Biochemist: The target is the Uup C-terminal domain-containing protein, an ABC transporter family member from a Chloroflexota bacterium, possibly shown as one domain only. The binder is a 76-residue minibinder.
Target sequence: MGEDDGDKLLPGEASSAHSGDADDARRWFETYDELCRLKQQILTDLESQKVRVPPEGDAEVKDDEAMLRDEYERLLERRNFWHAEFESRQGR
Starting binder sequence: SKKSSLADWLASDEKVQKKYGLKITEKAAEKYAKNFLEIMKFDDDISDEEYKEYANVFIELFPKSQRKKAKKILFN

Modelled complex:
């Protein structure tokens, strides 16, 4: 599972990982949650447009969809990480 | 040497939206810029010069169509 090159943190994320501040974790969770919702909306919109893609474009649409789903999964992992940090920082 | 994951994800979003004629959404950039500003505002260890560097890197992560709004939020 090679995630080294694709897992660069956003600016300021590393500092927030060390701060222990629950508000920082909440803000990163909200940021990644919004990115997930955006990606999911794009996937939904793409699905609704598939009927208008000519048959010779089916492979390209599938490739684009798979790329976006992979990116969604990575965003979701980071969203879940910060959600867990938020819960942990509040309960300690 | 590679772009951050955010740059890759947003570039993928914009490319697919343009390719298939989907609506382009600017609210993620605005919300992320506001959250980034709040995180940096409370970080006592960051200098004004470091903030400028991080904010400029952050702005470069967005597609060109979203950069003006993010810049306004981060440097207003």
């Amino acid at each position: 599972m090679g995630e080294d090159d694709g897992d660069k943190l956003l600016p300021g994320e590393a500092s927030s990982a060390h701060s222990g501040d629950a508000d920082d974790a909440r803000r990163w969770f909200e940021t990644y949650d919004e990115l997930c919702r955006l990606k999911q909306q794009i996937l939904t919109d793409l699905e609704s447009q598939k009927v208008r893609v000519p048959p010779e474009g089916d492979a390209e649409v599938k490739d684009d969809e798979a790329m976006l789903r992979d990116e969604y999964e990575r965003l979701l992992e980071r969203r879940n990480f910060w959600h867990a940090e938020f819960e942990s920082r509040q309960g300690r | 040497s590679k772009k951050s994951s955010l740059a890759d994800w947003l570039a993928s979003d914009e490319k697919v939206q343009k390719k298939y004629g989907l609506k382009i959404t600017e609210k993620a950039a605005e919300k992320y810029a506001k959250n980034f500003l709040e995180i940096m505002k409370f970080d006592d260890d960051i200098s004004d010069e470091e903030y400028k560097e991080y904010a400029n890197v952050f702005i470069e992560l967005f597609p060109k169509s979203q950069r003006k709004k993010a810049k306004k939020i981060l440097f207003n």
What does the site look like?

Structural biologist: It is mostly helical. Leucines and other nonpolar residues (L10, P11, L35, L38, I42, L46, V61, L68) lie among charged ones: K39 and R27 are basic, while E34, D45, E60, D64 and E71 are acidic. The binder covers it mainly with helices 1 and 2. Every structure, gain, loss and neutral result discussed here is a computed estimate, not a measurement.

Biochemist: The starting design is the first baseline, and a mutant replaces it only if predicted to bind better. Take two helix 1 substitutions: L to N at position 6 and D to Y at position 13.

Structural biologist: This mutant is predicted to diminish binding. In the baseline, L6 sits against the target's L10 and L35, and D13 forms a salt bridge with the target's K39, despite lying near the acidic E71. The mutant's modelled placement is too uncertain to read new contacts. A likely reason is that polar N suits the leucines poorly and Y cannot replace D's charge.

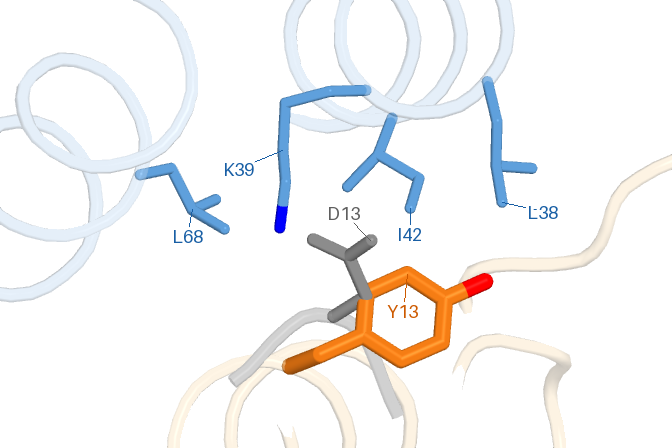
D to Y at position 13, with the old side chain gray, the new one orange and the target's L38, K39, I42 and L68 blue. In every panel, a dashed line is a polar contact in that particular model; some don't hold up in repeat predictions, and the text doesn't count them.

Biochemist: The baseline stands. Next, also in helix 1: S to A at position 5 and K to R at position 19.

Structural biologist: Predicted affinity decreases. S5 only grazes the target, near G6, D7, K8 and R78, whereas K19 makes salt bridges with the target's E60 and D64. R keeps the positive charge, and the mutant's interface is not modelled reliably, so the contacts don't explain the loss.

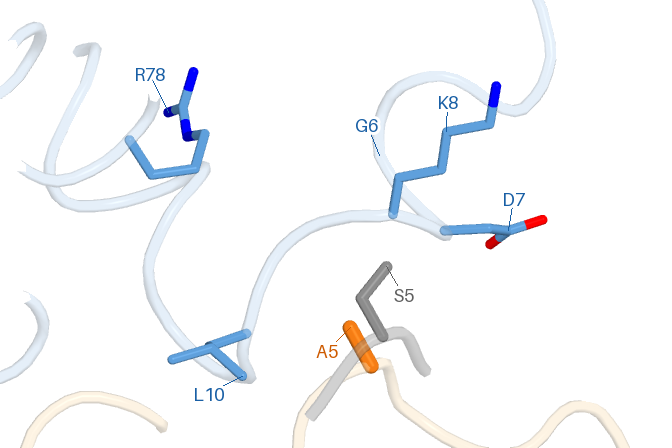
S to A at position 5, with the target's G6, D7, K8, L10 and R78.

Biochemist: Against the same baseline, a four-part mutant: Y to D at position 20 in helix 1, Y to F at position 32 and N to V at position 35 in helix 2, and V to M at position 57 in helix 3.

Structural biologist: The predicted effect is negative. Y20 lies against the target's L46, V53 and V61 and hydrogen-bonds to D64; Y32 covers the target's L10 and T31. N35 and V57 make only marginal contact. The new arrangement is unreliable, but D20 probably hurts by putting negative charge near the target's acids. The other three changes can't be judged separately.

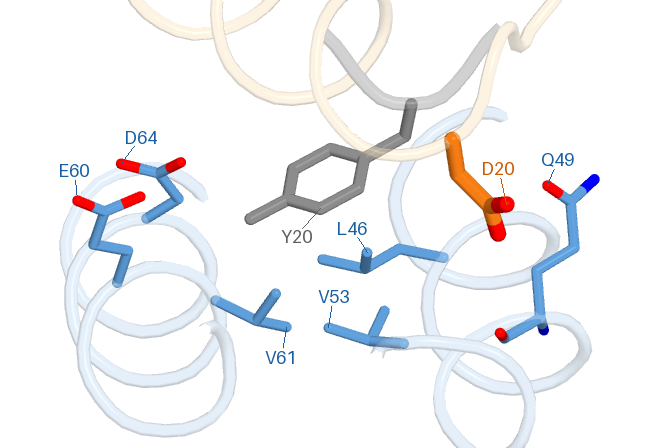
Y to D at position 20, with the target's L46, Q49, V53, E60, V61 and D64.

Biochemist: Still from the starting design: W to Y at position 9 and Q to Y at position 17 in helix 1, with F to M at position 42 in helix 2.

Structural biologist: This mutant is predicted to boost binding, so it becomes the baseline. Y9 keeps the target's E71 and L75, gains L10, and gives up Y32 and R78. Y17 still meets the target's I42, as Q17 did, and M42 adds D24 and W28 to R27. The whole pose shifts, so credit can't be divided. One plausible contribution is the larger aromatic surface Y17 offers I42.

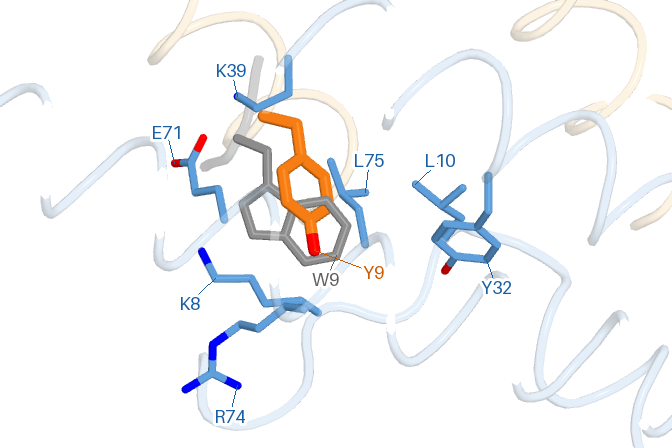
W to Y at position 9, with the target's K8, L10, Y32, K39, E71, R74 and L75.

Biochemist: On that new baseline, try Y to M at position 17 and Y to D at position 32.

Structural biologist: Predicted affinity decreases. M17 still touches the target's I42, but the binder's V16 loses it. In helix 2, Y32 had rested on the target's L38; D32 instead faces E34. Like charges there are a reasonable suspect, though the change at 17 may contribute.

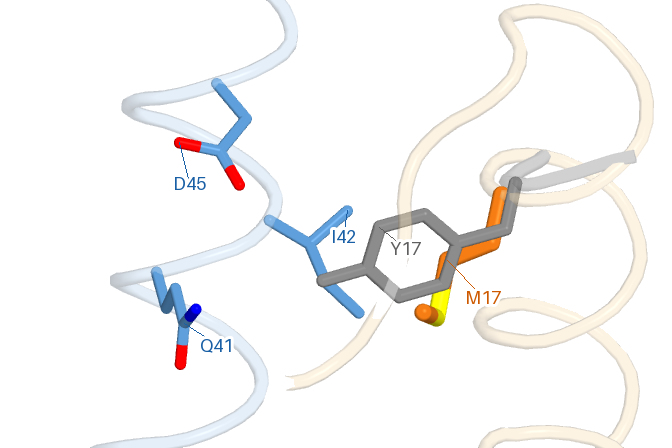
Y to M at position 17, with the target's Q41, I42 and D45.

Biochemist: The baseline keeps both tyrosines. What about Y to F at position 17 with E to D at position 38, in helix 2?

Structural biologist: That pair is predicted to diminish binding. F17 retains the target's I42, though V16 again loses it. E38 had a salt bridge with the target's R27, and D38 has no steady partner, perhaps because its side chain is shorter. The two effects remain entangled.

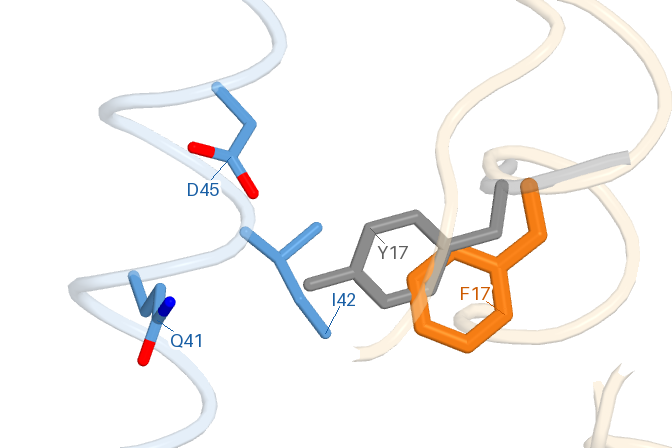
Y to F at position 17, with the target's Q41, I42 and D45.

Biochemist: Back to the baseline, for S to I at position 12 and Y to L at position 20, both in helix 1.

Structural biologist: The predicted effect is strongly negative. S12 touches the target's M67 and hydrogen-bonds to E71, while Y20 packs against L46 and V61 and hydrogen-bonds to D64. The mutant's contacts can't be read reliably. Both replacements are nonpolar, so losing those two hydrogen bonds is a likely cost.

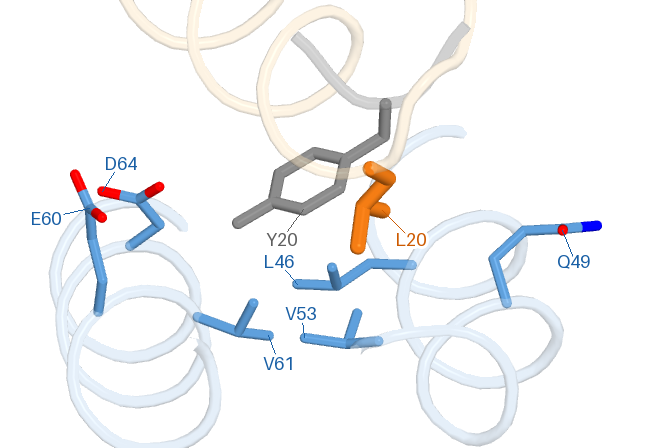
Y to L at position 20, with the target's L46, Q49, V53, E60, V61 and D64.

Biochemist: The same baseline again: Y to M at position 17, now with I to T at position 39 in helix 2.

Structural biologist: Predicted affinity decreases. M17 keeps the target's I42. I39 had covered the target's L10, P11, W28 and T31; T39 holds only W28 and T31, adding a hydrogen bond to T31. The smaller, more polar side chain probably covers the nonpolar patch less well, but M17 is again a possible contributor.

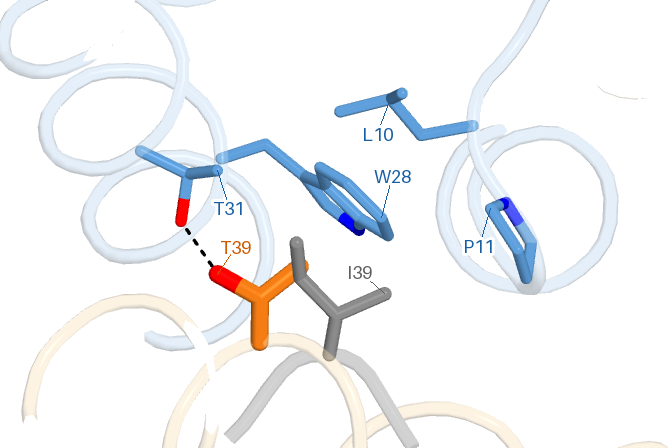
I to T at position 39, with the target's L10, P11, W28 and T31.

Biochemist: Now L to I at position 22, in the loop after helix 1, and N to V at position 35.

Structural biologist: This mutant is predicted to boost binding and becomes the baseline. I22 keeps L22's contacts with the target's D45 and Q49. N35 had barely reached the target, whereas V35 packs against E34 and L35. A nonpolar side chain beside L35 is a sensible explanation, though the pair was not separated.

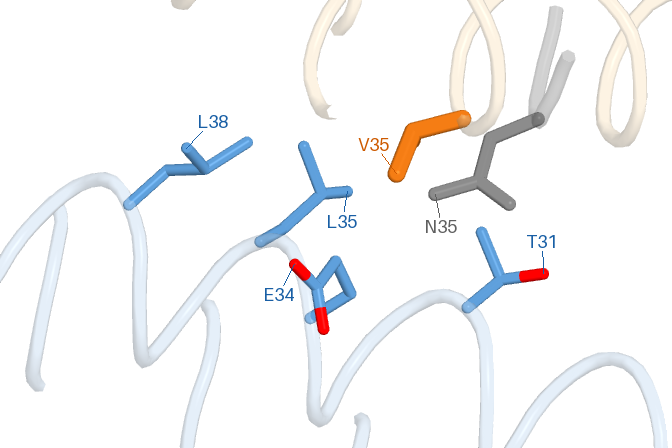
N to V at position 35, with the target's T31, E34, L35 and L38.

Biochemist: With I22 and V35 in place, consider S to N at position 4, near the N-terminus, Y to F at position 9 and K to Q at position 19.

Structural biologist: Predicted affinity is essentially unchanged, so the baseline stays. S4's slight contact disappears. F9 gives up the target's E71 but gains L35 and K39 while keeping L75. Q19 exchanges salt bridges with E60 and D64 for a hydrogen bond to E60. These gains and losses may offset one another.

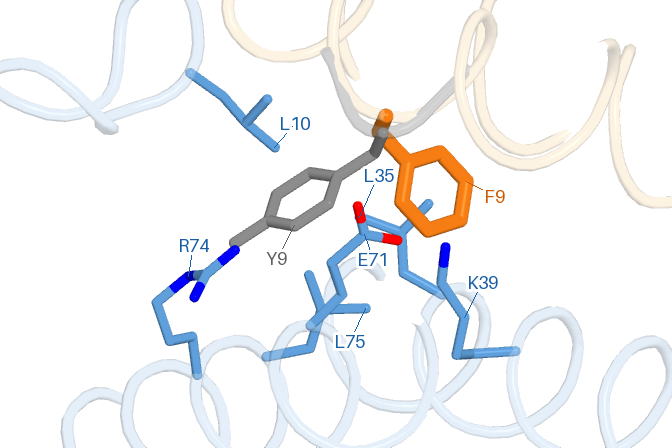
Y to F at position 9, with the target's L10, L35, K39, E71, R74 and L75.

Biochemist: Another four together: L to A at position 6, Y to W at position 9, Y to F at position 20 and I to L at position 22.

Structural biologist: Binding is predicted to diminish greatly. A6 hardly reaches the target's L10, W9 trades E71 and L75 for L35, and F20 loses V53 and the hydrogen bond to D64. L22 retains its contacts. The shrunken side chain at 6 and missing hydroxyl at 20 are likely costs, but their shares are unknown.

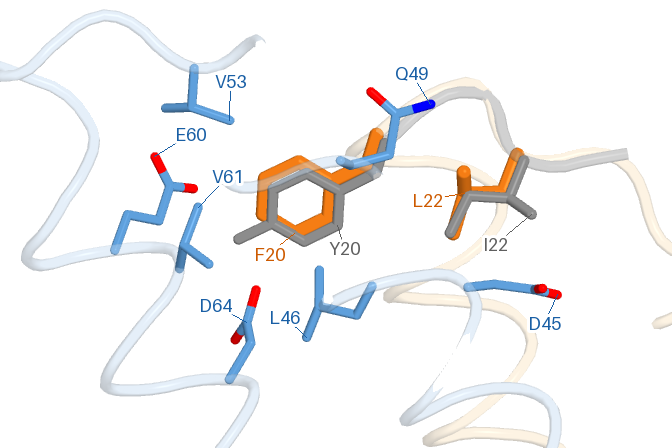
Y to F at position 20 and I to L at position 22, with the target's D45, L46, Q49, V53, E60, V61 and D64.

Biochemist: From the unchanged baseline: K to N at position 19 and V to K at position 35.

Structural biologist: The predicted effect is strongly negative. N19 keeps a hydrogen bond to the target's E60 but loses the salt bridges to E60 and D64. K35 leaves the target's E34 and L35 for T31. Because Q19 appeared in a neutral mutant, charge loss at 19 may not be the whole story; putting a charged side chain where V met L35 is another suspect.

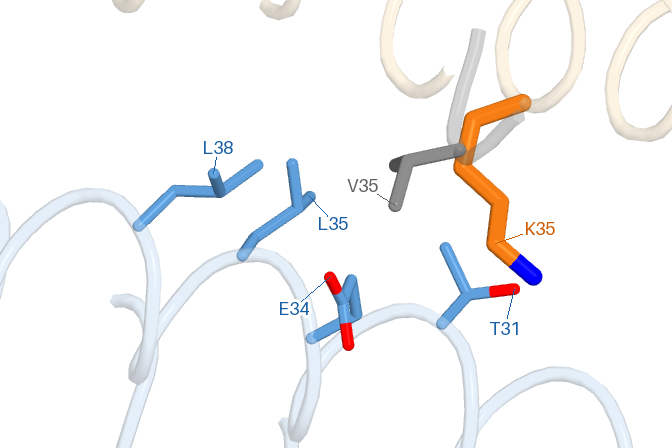
V to K at position 35, with the target's T31, E34, L35 and L38.

Biochemist: Next come S to L at position 5, I to Y at position 22 and Y to S at position 32.

Structural biologist: Predicted affinity decreases sharply, even though two positions gain contacts. L5 reaches the target's K8 and L10, and Y22 adds L46 to D45 and Q49. S32, however, barely meets L38, which Y32 had covered, and V16 loses L46. The small, polar S32 may cost more than the new contacts return.

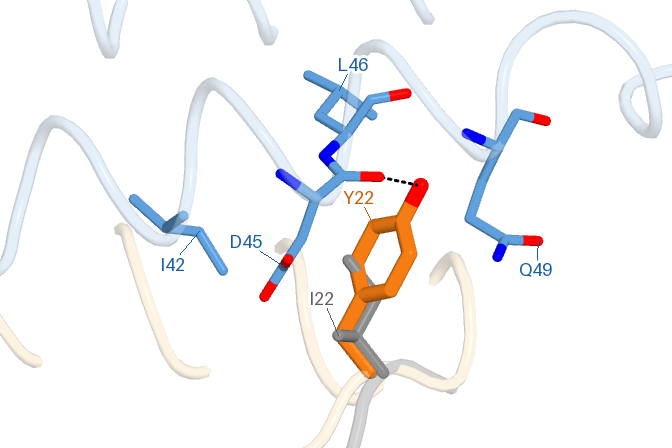
I to Y at position 22, with the target's I42, D45, L46 and Q49.

Biochemist: The baseline remains. Try Y to F at position 9 again, this time with A to G at position 28 in helix 2.

Structural biologist: There is no meaningful predicted change. F9 again swaps the target's E71 for L35 and K39, keeping L75. G28 loses only a faint contact with L38. Elsewhere, S12 loses M67 and K31 loses its salt bridge with E34. F may be a workable substitute at 9, since its nonpolar ring still suits the leucines.

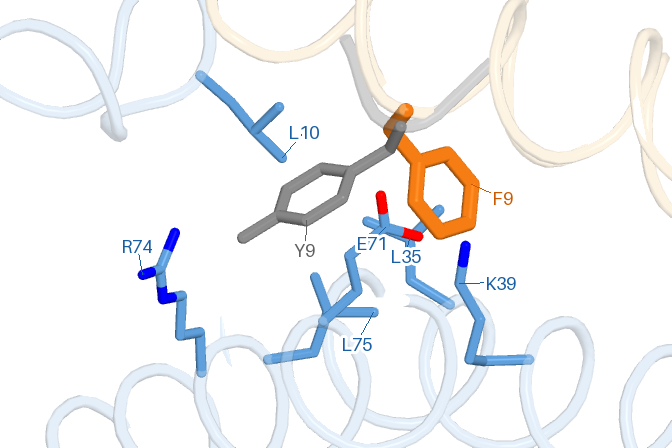
Y to F at position 9, with the target's L10, L35, K39, E71, R74 and L75.

Biochemist: Then K to R at position 15, Y to W at position 17, K to A at position 19 and Y to T at position 32.

Structural biologist: This mutant is predicted to diminish binding greatly. R15 gains a salt bridge with the target's D64, and W17 still meets I42. But A19 loses all steady contact, including the salt bridges to E60 and D64, and T32 barely touches L38. Lost charge at 19 and lost aromatic surface at 32 are the likeliest costs, without a way to rank them.

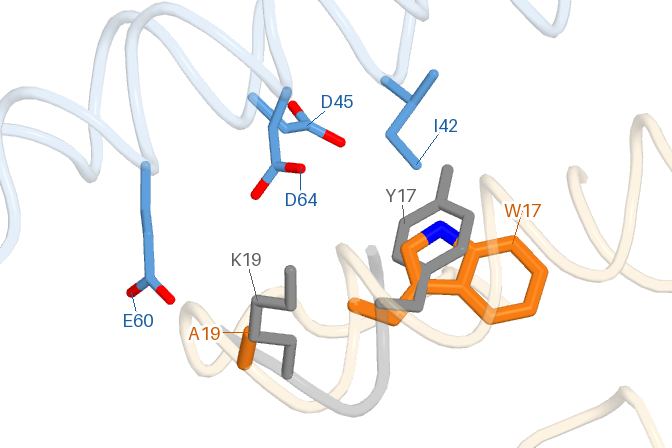
Y to W at position 17 and K to A at position 19, with the target's I42, D45, E60 and D64.

Biochemist: Now two positions away from the target: I to L at position 24, in the loop, and E to S at position 26, at the start of helix 2.

Structural biologist: Predicted affinity increases, and the baseline takes both substitutions. Neither position has steady target contact before or after. L6 gains the target's L35, while S12 loses M67 and V35 loses E34. These mixed changes don't explain the gain.

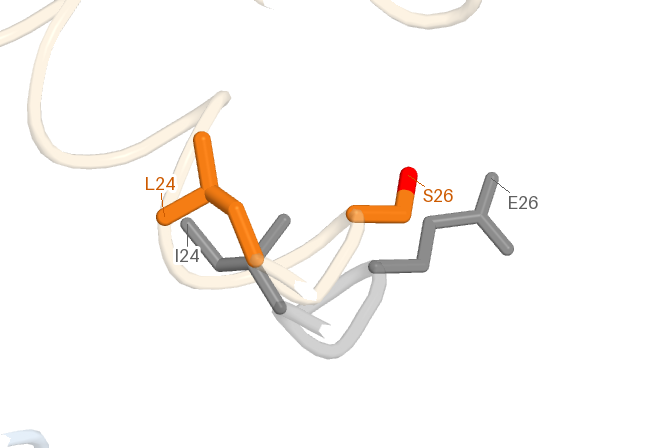
I to L at position 24 and E to S at position 26, with no target residue close enough to be drawn.

Biochemist: On this baseline, I to L at position 22 and M to F at position 42.

Structural biologist: The pair is predicted to boost binding and is carried forward. L22 keeps the target's D45 and Q49. F42 keeps R27 and W28 and adds D24. The bulkier aromatic may help by covering more surface, but the substitutions were not tested apart.

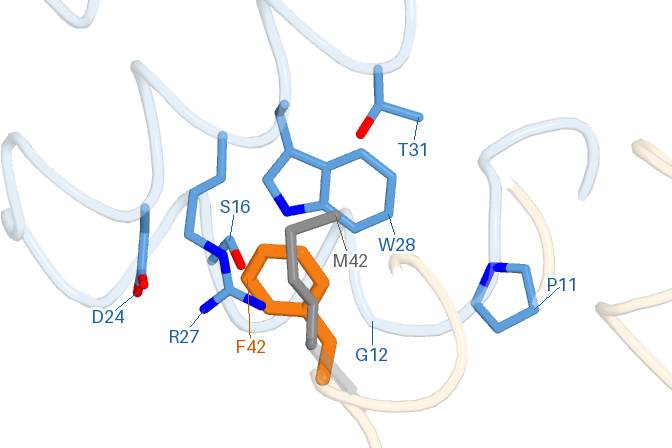
M to F at position 42, with the target's P11, G12, S16, D24, R27, W28 and T31.

Biochemist: Here both of those positions switch back: L to I at position 22 and F to M at position 42, joined by S to I at position 5 and E to L at position 14 in helix 1.

Structural biologist: The predicted effect is positive, and this mutant becomes the baseline. S5 had barely touched the target; I5 packs on L10 and P11. I22 adds L46, while M42 gives up D24. L14, like E14, has no steady contact. Nonpolar I5 beside L10 and P11 is a plausible source of the gain, but not an isolated one.

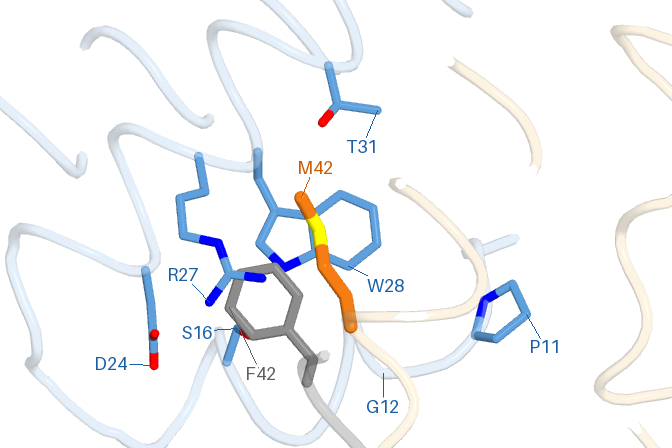
F to M at position 42, with the target's P11, G12, S16, D24, R27, W28 and T31.

Biochemist: So which design finishes best?

Structural biologist: This last one, with predicted binding far better than the starting design's.
Final binder sequence: SKKSILADYLASDLKVYKKYGIKLTSKAAEKYAKVFLEIMKMDDDISDEEYKEYANVFIELFPKSQRKKAKKILFN

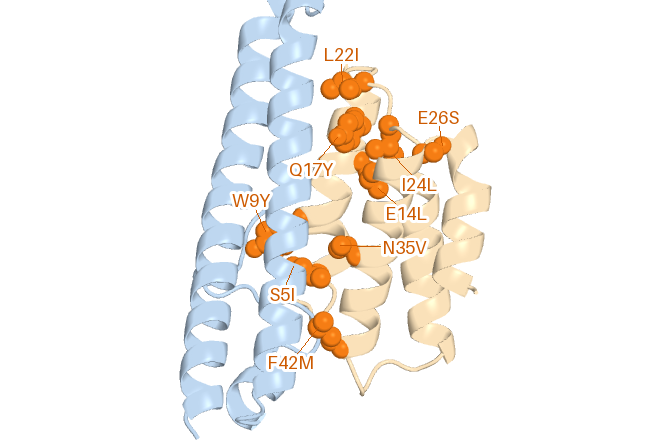
The whole final complex, with the target pale blue, the binder pale orange and the side chains that differ from the start as orange spheres.

Biochemist: What does this target want from a binder?

Structural biologist: The predictions favor nonpolar side chains facing its leucines: L at 6, I at 39, V at 35 and probably I at 5. Position 9 suits an aromatic, with Y and F seemingly interchangeable. Y is the safest choice at 17, 20 and 32, since every replacement tried there came in a losing mutant, though always with company. At 20, it combines nonpolar contact with a hydrogen bond to the target's D64.

Biochemist: And the charged positions?

Structural biologist: D13 pairs with the target's K39, and K19 with E60 and D64. K19 looks helpful rather than essential, given the neutral mutant with Q. Avoid acidic side chains at 20 and 32, near the target's acids, and small or polar ones at 6 and 32. I and L both work at 22, as do M and F at 42. The gains involving 14, 24 and 26 lack a contact explanation, so they offer no firm rule.